# Substitutions in a minibinder against a translation elongation factor-like protein

The target was a translation elongation factor-like protein from a Marinimicrobia bacterium.

Target sequence: MKEEEIGYVSNFMGNISVVIIEMTSGTLETGDTVHFKGRTTDFSETVSSMQIDHESVDKVKKNDSLGLKVKNKVRKRDKVYKVVD

Starting binder sequence: MKSKLEQLKEVADEQISFMNKNISSEKQEELVDKLKEKRESGNISAEIIQKLMEDFVKEDPRFEPDAIYFVKKLNKIESQ

Predicted starting complex, target first:
Amino acid sequence: MKEEEIGYVSNFMGNISVVIIEMTSGTLETGDTVHFKGRTTDFSETVSSMQIDHESVDKVKKNDSLGLKVKNKVRKRDKVYKVVD
Amino acid sequence: MKSKLEQLKEVADEQISFMNKNISSEKQEELVDKLKEKRESGNISAEIIQKLMEDFVKEDPRFEPDAIYFVKKLNKIESQ
């Protein structure tokens, strides 16, 4: 299993389970699998929808800041990897 | 240059305006009133603004994009 680091968590809205990811490299599309890794975080999740500002988008790139609904808790500064292959 | 506190107050004012336009429940009205109280008293922080927005959106998930918008603004202030 290969992974590419694509960004990090800048915030997490626990009441509605939405993470804010800052993209630092690469791209991310709906259907991709992301892996959240941090001191207390280690899980993967399939991207079902993403939002930039007030719009749903299906692809994001470097320097985008996106919202994504997740099923598990994350913490600020957790690293975000895209599973490739 | 605006201080972090001044910037937080500006975000709170914008959020209050948004919430007022979109109240549909008594719980949401209480949340707006709480944010107004915190803004007026100066007991305002990024955590308070975010928490009240999260609770507001929990009552009506249609506004999840708006919560993302406000939290991104808060992130920029806190990163200074």

All structures and changes in binding described here were computed predictions rather than experimental observations.

## Helix 3 and the target's Asn15 loop

The first candidate carried p.Asp55Asn in helix 3 of the binder, where the aspartate had hydrogen-bonded to target Asn15. It was predicted to bind more tightly than the starting design and became the reference, the design on which further substitutions were made and judged. Asn55 kept the same hydrogen bond, so the contacts did not explain the gain, although removing a negative charge beside binder Glu54 may have helped.

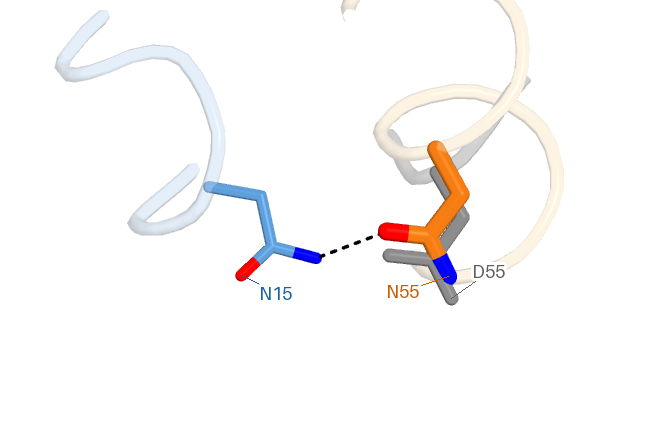
The p.Asp55Asn substitution beside target Asn15, with the old side chain in gray, the new one in orange and the target in blue. Throughout, dashed lines are the polar contacts of just the one model drawn; only those that persist from model to model count as bonds in the text.

## Helix 4 and the target's strands

In helix 4, p.Lys72Leu replaced a lysine that formed a salt bridge with target Asp53, lay against target Ser65 and hydrogen-bonded to its backbone. The change was computed to be strongly favorable and joined Asn55 in the reference. Leu72 gave up the polar bonds and nestled among target Ile20, Ile52, Ser65 and Leu66. Nearby, binder Val71 reached target Ile20, and binder Pro65 traded its packing for a backbone hydrogen bond to target Gln51. Covering this largely hydrophobic patch was probably worth more than the salt bridge.

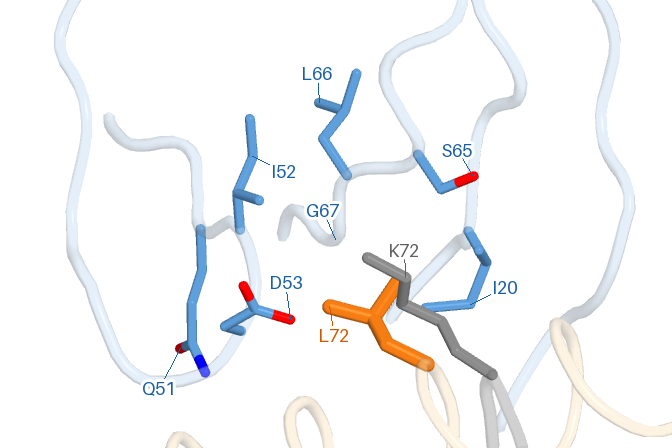
The p.Lys72Leu substitution among target Ile20, Ile52, Asp53, Ser65 and Leu66.

Binder Glu64 rested against target Ile16 and Lys69 and formed a salt bridge with the lysine. With p.Glu64Gln, the candidate was predicted to bind more weakly, so the glutamate stayed. Gln64 touched target Val18 instead. Since the two side chains are similar in size, the lost charge pairing was the likely cause.

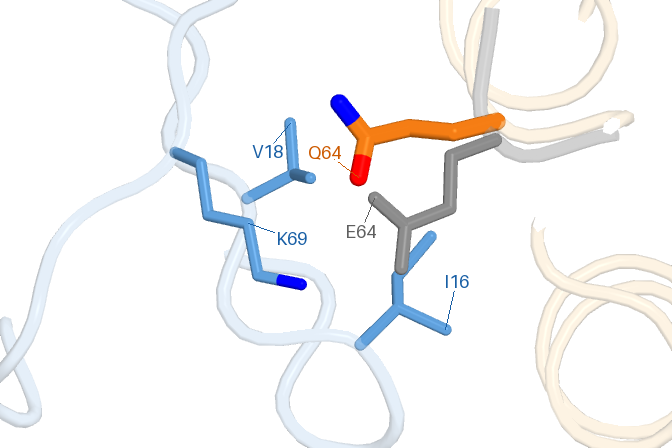
Binder position 64 with p.Glu64Gln, near target Ile16, Val18 and Lys69.

The substitution p.Ile77Val shortened a helix 4 residue that had no persistent contact with the target. It was computed to be unfavorable and was set aside. Valine made no lasting contact either, leaving the result unexplained by the interface.

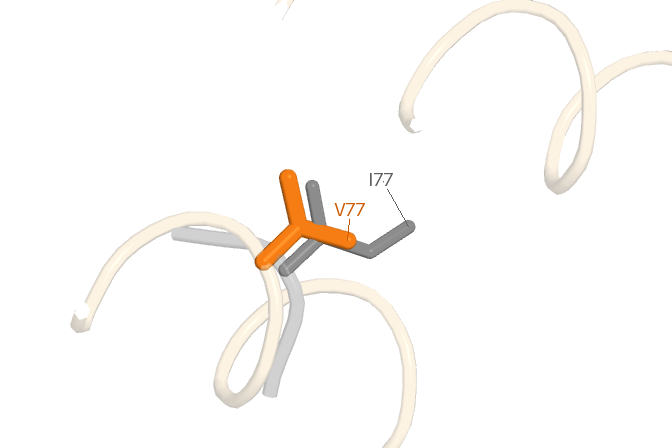
The p.Ile77Val substitution, with no target residue near enough to be drawn.

## Across the binding face of helices 3 and 4

The next candidate combined p.Lys51Phe + p.Pro65Lys + p.Leu72Phe. In the reference, Lys51 grazed target Asn15, the Pro65 backbone bonded to target Gln51, and Leu72 covered the hydrophobic patch. Weaker binding was predicted, and the reference stood. Binder Phe51 remained peripheral, while Lys65 added packing against target Gln51 and a hydrogen bond to target Ser56. Binder Phe72 exchanged target Ile20 for Asp53, and binder Asn55 lost its bond to target Asn15. These losses may have outweighed the gains, but no single substitution could be blamed.

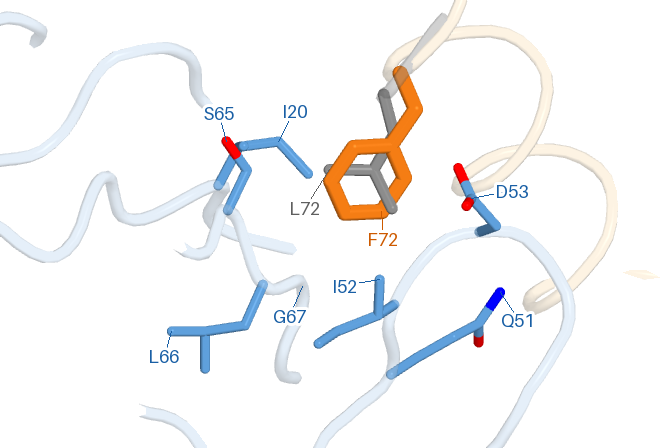
The p.Leu72Phe substitution from this combination, with target Ile20, Ile52, Asp53, Ser65 and Leu66.

With p.Glu64Gln + p.Val71Phe + p.Leu72Phe, the salt-bridging glutamate and the patch leucine changed together with a valine that touched target Asn11, Met13 and Ile20. This candidate was predicted to bind much more weakly and was dropped. Both phenylalanines kept their predecessors' partners, but Gln64 lost the salt bridge. In helix 3, Gln50 lost its hydrogen bond to target Asn11, and Glu54 released the backbone of target Gly14 and Asn15. The adjacent rings may have wedged the binder out of position, though their effects were not separated from that of the lost charge.

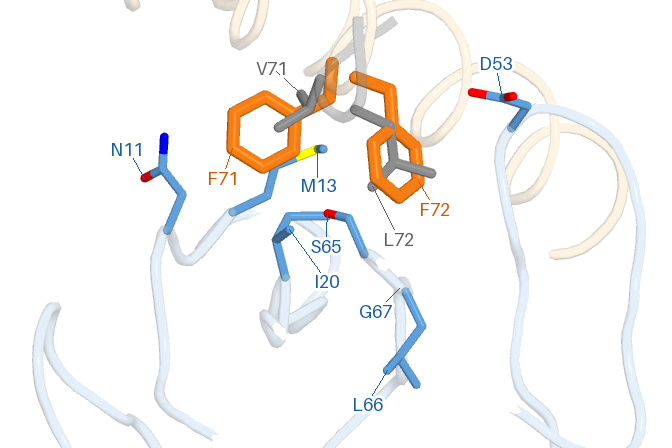
The p.Val71Phe + p.Leu72Phe pair against target Asn11, Met13, Ile20, Ser65 and Leu66.

Binder Gln50, which hydrogen-bonded to target Asn11 and leaned on Met13, was changed by p.Gln50Leu. The computed effect was strongly unfavorable, and glutamine was retained. Leu50 only brushed target Asn11. Its side chain cannot form hydrogen bonds, which suggested that this site needed a polar partner.

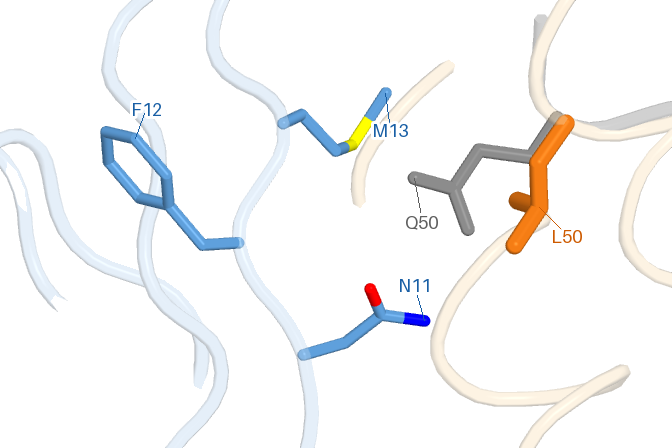
The p.Gln50Leu substitution beside target Asn11, Phe12 and Met13.

One position along, p.Lys51Gln replaced the binder lysine that grazed target Asn15. Predicted binding was essentially unchanged, and the reference kept its lysine. The glutamine made the same glancing contact, consistent with a position that contributed little to the interface.

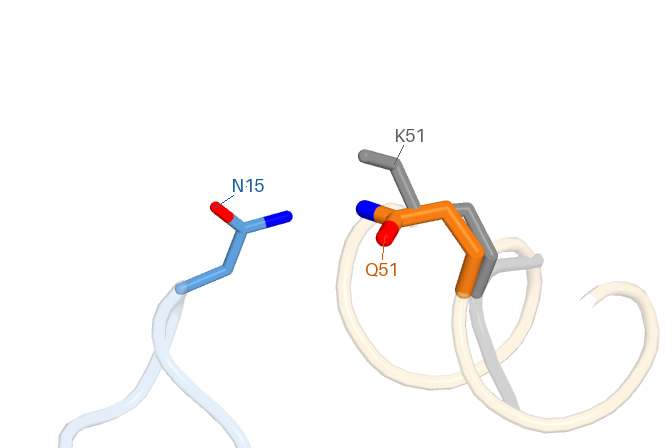
Binder position 51 with p.Lys51Gln, near target Asn15.

Another candidate carried p.Glu54Asp + p.Glu64Leu + p.Leu72Met. Binder Glu54 had lain against target Met13 and Asn15 while bonding to the backbone of Gly14 and Asn15. Binder Glu64 had paired with target Lys69, and Leu72 had occupied the hydrophobic patch. The set was computed to be highly unfavorable and was not kept. Asp54 preserved the loop contacts, but Leu64 touched target Ile16 and Val18 with no salt bridge, and Met72 missed target Ile20. Either loss could have contributed, as could the shorter reach of aspartate.

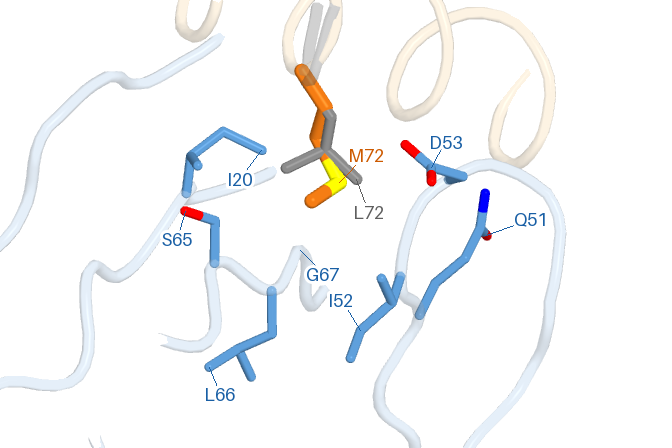
The p.Leu72Met substitution among target Ile20, Ile52, Ser65 and Leu66.

The combination p.Lys58Tyr + p.Pro65Lys + p.Tyr69Leu altered binder residues that had contacted, respectively, target Asn15, Gln51, and both Asp53 and His54. It was predicted to bind more weakly, leaving the reference in place. Tyr58 only skimmed target Asn15 and Ile16, Lys65 gained contacts with target Gln51, His54 and Ser56, and Leu69 kept the tyrosine's partners. Binder Leu72, although unchanged, exchanged target Ile52 for Asp53. Poorer seating of that leucine was one possible explanation, but it could not be traced to a particular substitution.

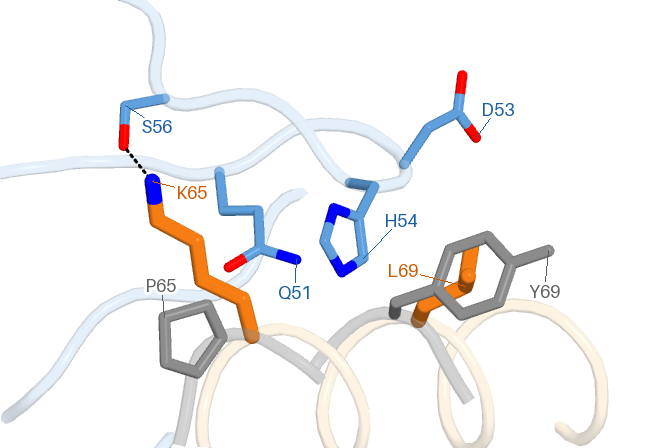
The p.Pro65Lys + p.Tyr69Leu pair near target Gln51, Asp53, His54 and Ser56.

## The surfaces around target Ile20 and Met13

Next, p.Leu72Phe was made alone, replacing the leucine that touched target Ile20, Ile52, Ser65 and Leu66. Binding was predicted to be much weaker, and leucine stayed. The ring kept all those partners and added target Asp53, which binder Tyr69 ceased to touch. Hydrophobicity alone therefore seemed insufficient, and the large, flat ring probably fitted less well than a branched aliphatic chain.

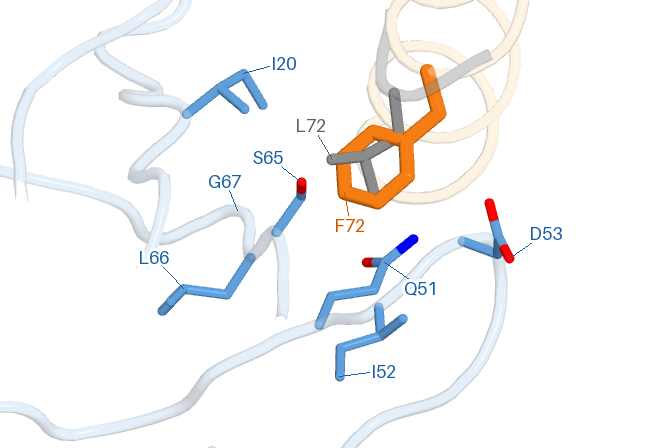
The single substitution p.Leu72Phe among target Ile20, Ile52, Asp53, Ser65 and Leu66.

In helix 3, p.Glu54Tyr replaced the glutamate that lay against target Met13 and Asn15 and bonded to the backbone of Gly14 and Asn15. It was computed to be markedly unfavorable and was discarded. Tyr54 kept the packing and bonded to target Asn15 through its own backbone, but the glutamate's hold on the loop was gone. Binder Asn55 also lost its hydrogen bond, and Gln50 left target Met13. A carboxylate readily accepts hydrogen bonds from backbone NH groups, a role the bulky phenol apparently could not fill.

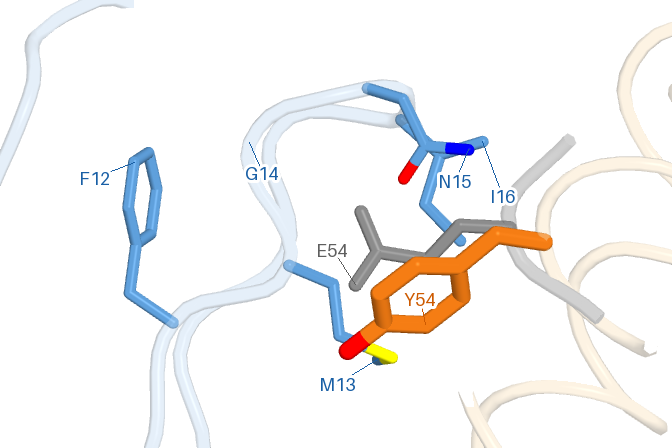
The p.Glu54Tyr substitution beside the target segment from Phe12 to Ile16.

The substitution p.Leu72Arg placed a positive charge where leucine had covered the hydrophobic patch. This candidate was predicted to bind far more weakly and was not adopted. Arg72 formed a salt bridge with target Asp53 and hydrogen bonds with target Ser65. It still touched target Ile20 but lost Ile52 and Leu66, and the neighboring contacts reverted to those seen with the original lysine. The parallel suggested that polar bonds here did not compensate for lost nonpolar packing.

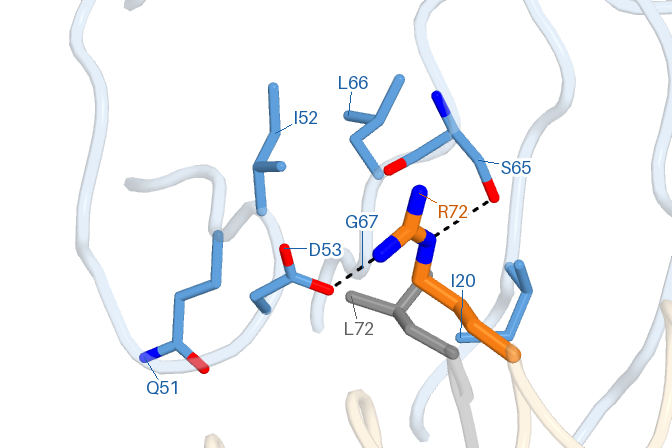
The p.Leu72Arg substitution with target Ile20, Ile52, Asp53, Ser65 and Leu66.

Binder Val71 sat against target Asn11, Met13 and Ile20 before p.Val71Tyr enlarged it. The computed result was strongly unfavorable, so valine remained. Tyr71 kept target Met13 and Ile20 but lost Asn11, and binder Glu54 lost its bond to target Gly14. That bond had also disappeared in the candidate containing Phe71, suggesting that a ring here disturbed the placement of helix 3.

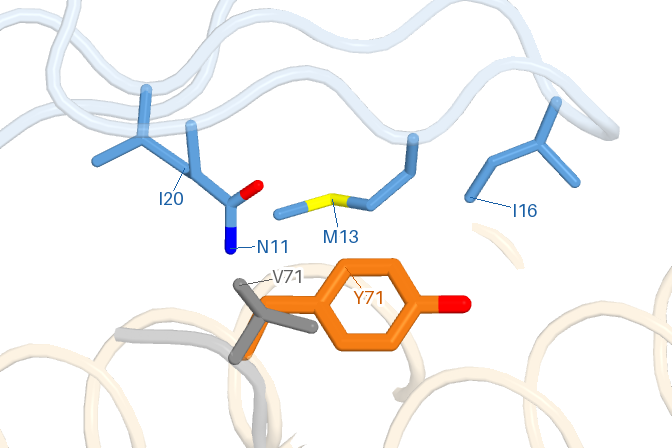
The p.Val71Tyr substitution near target Asn11, Met13, Ile16 and Ile20.

## The start of helix 4 and a binder loop

The candidate p.Pro65Ser + p.Ala67Gly + p.Ile77Val changed three residues of helix 4. Pro65 had bonded to target Gln51 through its backbone, Ala67 had grazed target Met13 and Ile16, and Ile77 had no regular target partner. The combination was predicted to bind more tightly, and all three substitutions entered the reference. Binder Ser65 kept the backbone bond and added a side-chain hydrogen bond to target Gln51. Gly67 only brushed target Met13, binder Gln50 lost its packing on that methionine, and Val77 stayed out of steady contact. The serine hydroxyl was a plausible source of the gain, particularly as p.Ile77Val alone had been computed to be unfavorable, but no candidate isolated it.

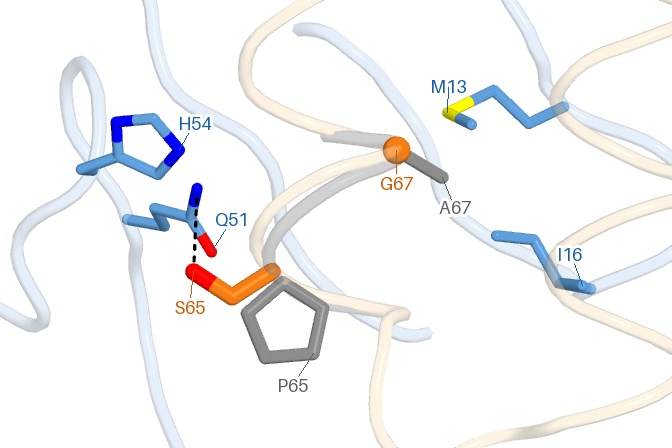
The p.Pro65Ser + p.Ala67Gly pair with target Met13, Ile16, Gln51 and His54.

In a binder loop, p.Ser45Thr replaced a serine that had no sustained contact with the target. The change was computed to be roughly neutral and was not carried forward. Threonine likewise found no steady partner, as might be expected for a conservative substitution outside the interface.

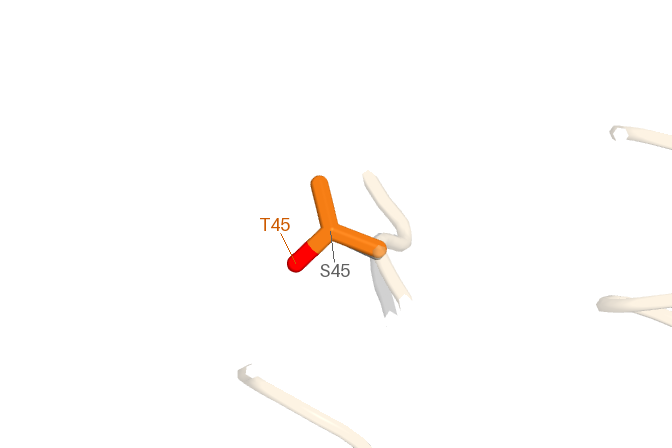
The p.Ser45Thr substitution, with no target residue close enough to appear.

## The interface as a whole

The best design carried p.Asp55Asn + p.Pro65Ser + p.Ala67Gly + p.Lys72Leu + p.Ile77Val. It was predicted to bind much more tightly than the starting design, and its interface was modeled with confidence.

Final binder sequence: MKSKLEQLKEVADEQISFMNKNISSEKQEELVDKLKEKRESGNISAEIIQKLMENFVKEDPRFESDGIYFVLKLNKVESQ

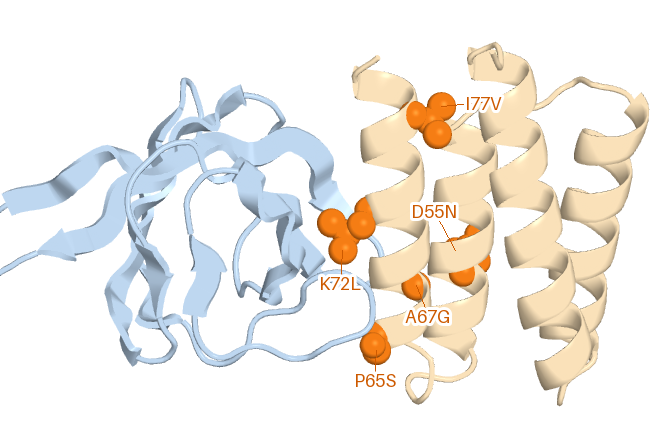
The final complex, with the target in pale blue, the binder in pale orange and the side chains that differed from the start as orange spheres.

The predictions favored a compact aliphatic center on helix 4. Binder Leu72 covered target Ile20, Ile52, Ser65 and Leu66, and binder Val71 met target Met13 and Ile20. Binder Ile68 and Val57 extended this surface to target Val18 and Ile16, although neither was varied.

Around that center, the predictions favored matched polar groups on the binder: Gln50 for target Asn11 and the Phe12 backbone, Glu54 for the backbone of target Gly14 and Asn15, neutral Asn55 for target Asn15, and acidic Glu64 for target Lys69. A serine at binder position 65, facing target Gln51, was supported only as part of a combination. Binder Asp66 bonded to target His54, Tyr69 lay against target Asp53 and His54, and Asn75 bonded to target Ser10 and Asn11, but their individual contributions were untested.

The changes to avoid, according to the predictions, were a positive charge or phenylalanine at binder position 72, a bulky ring at 54 or 71, a nonpolar replacement at 50, and loss of the negative charge at 64.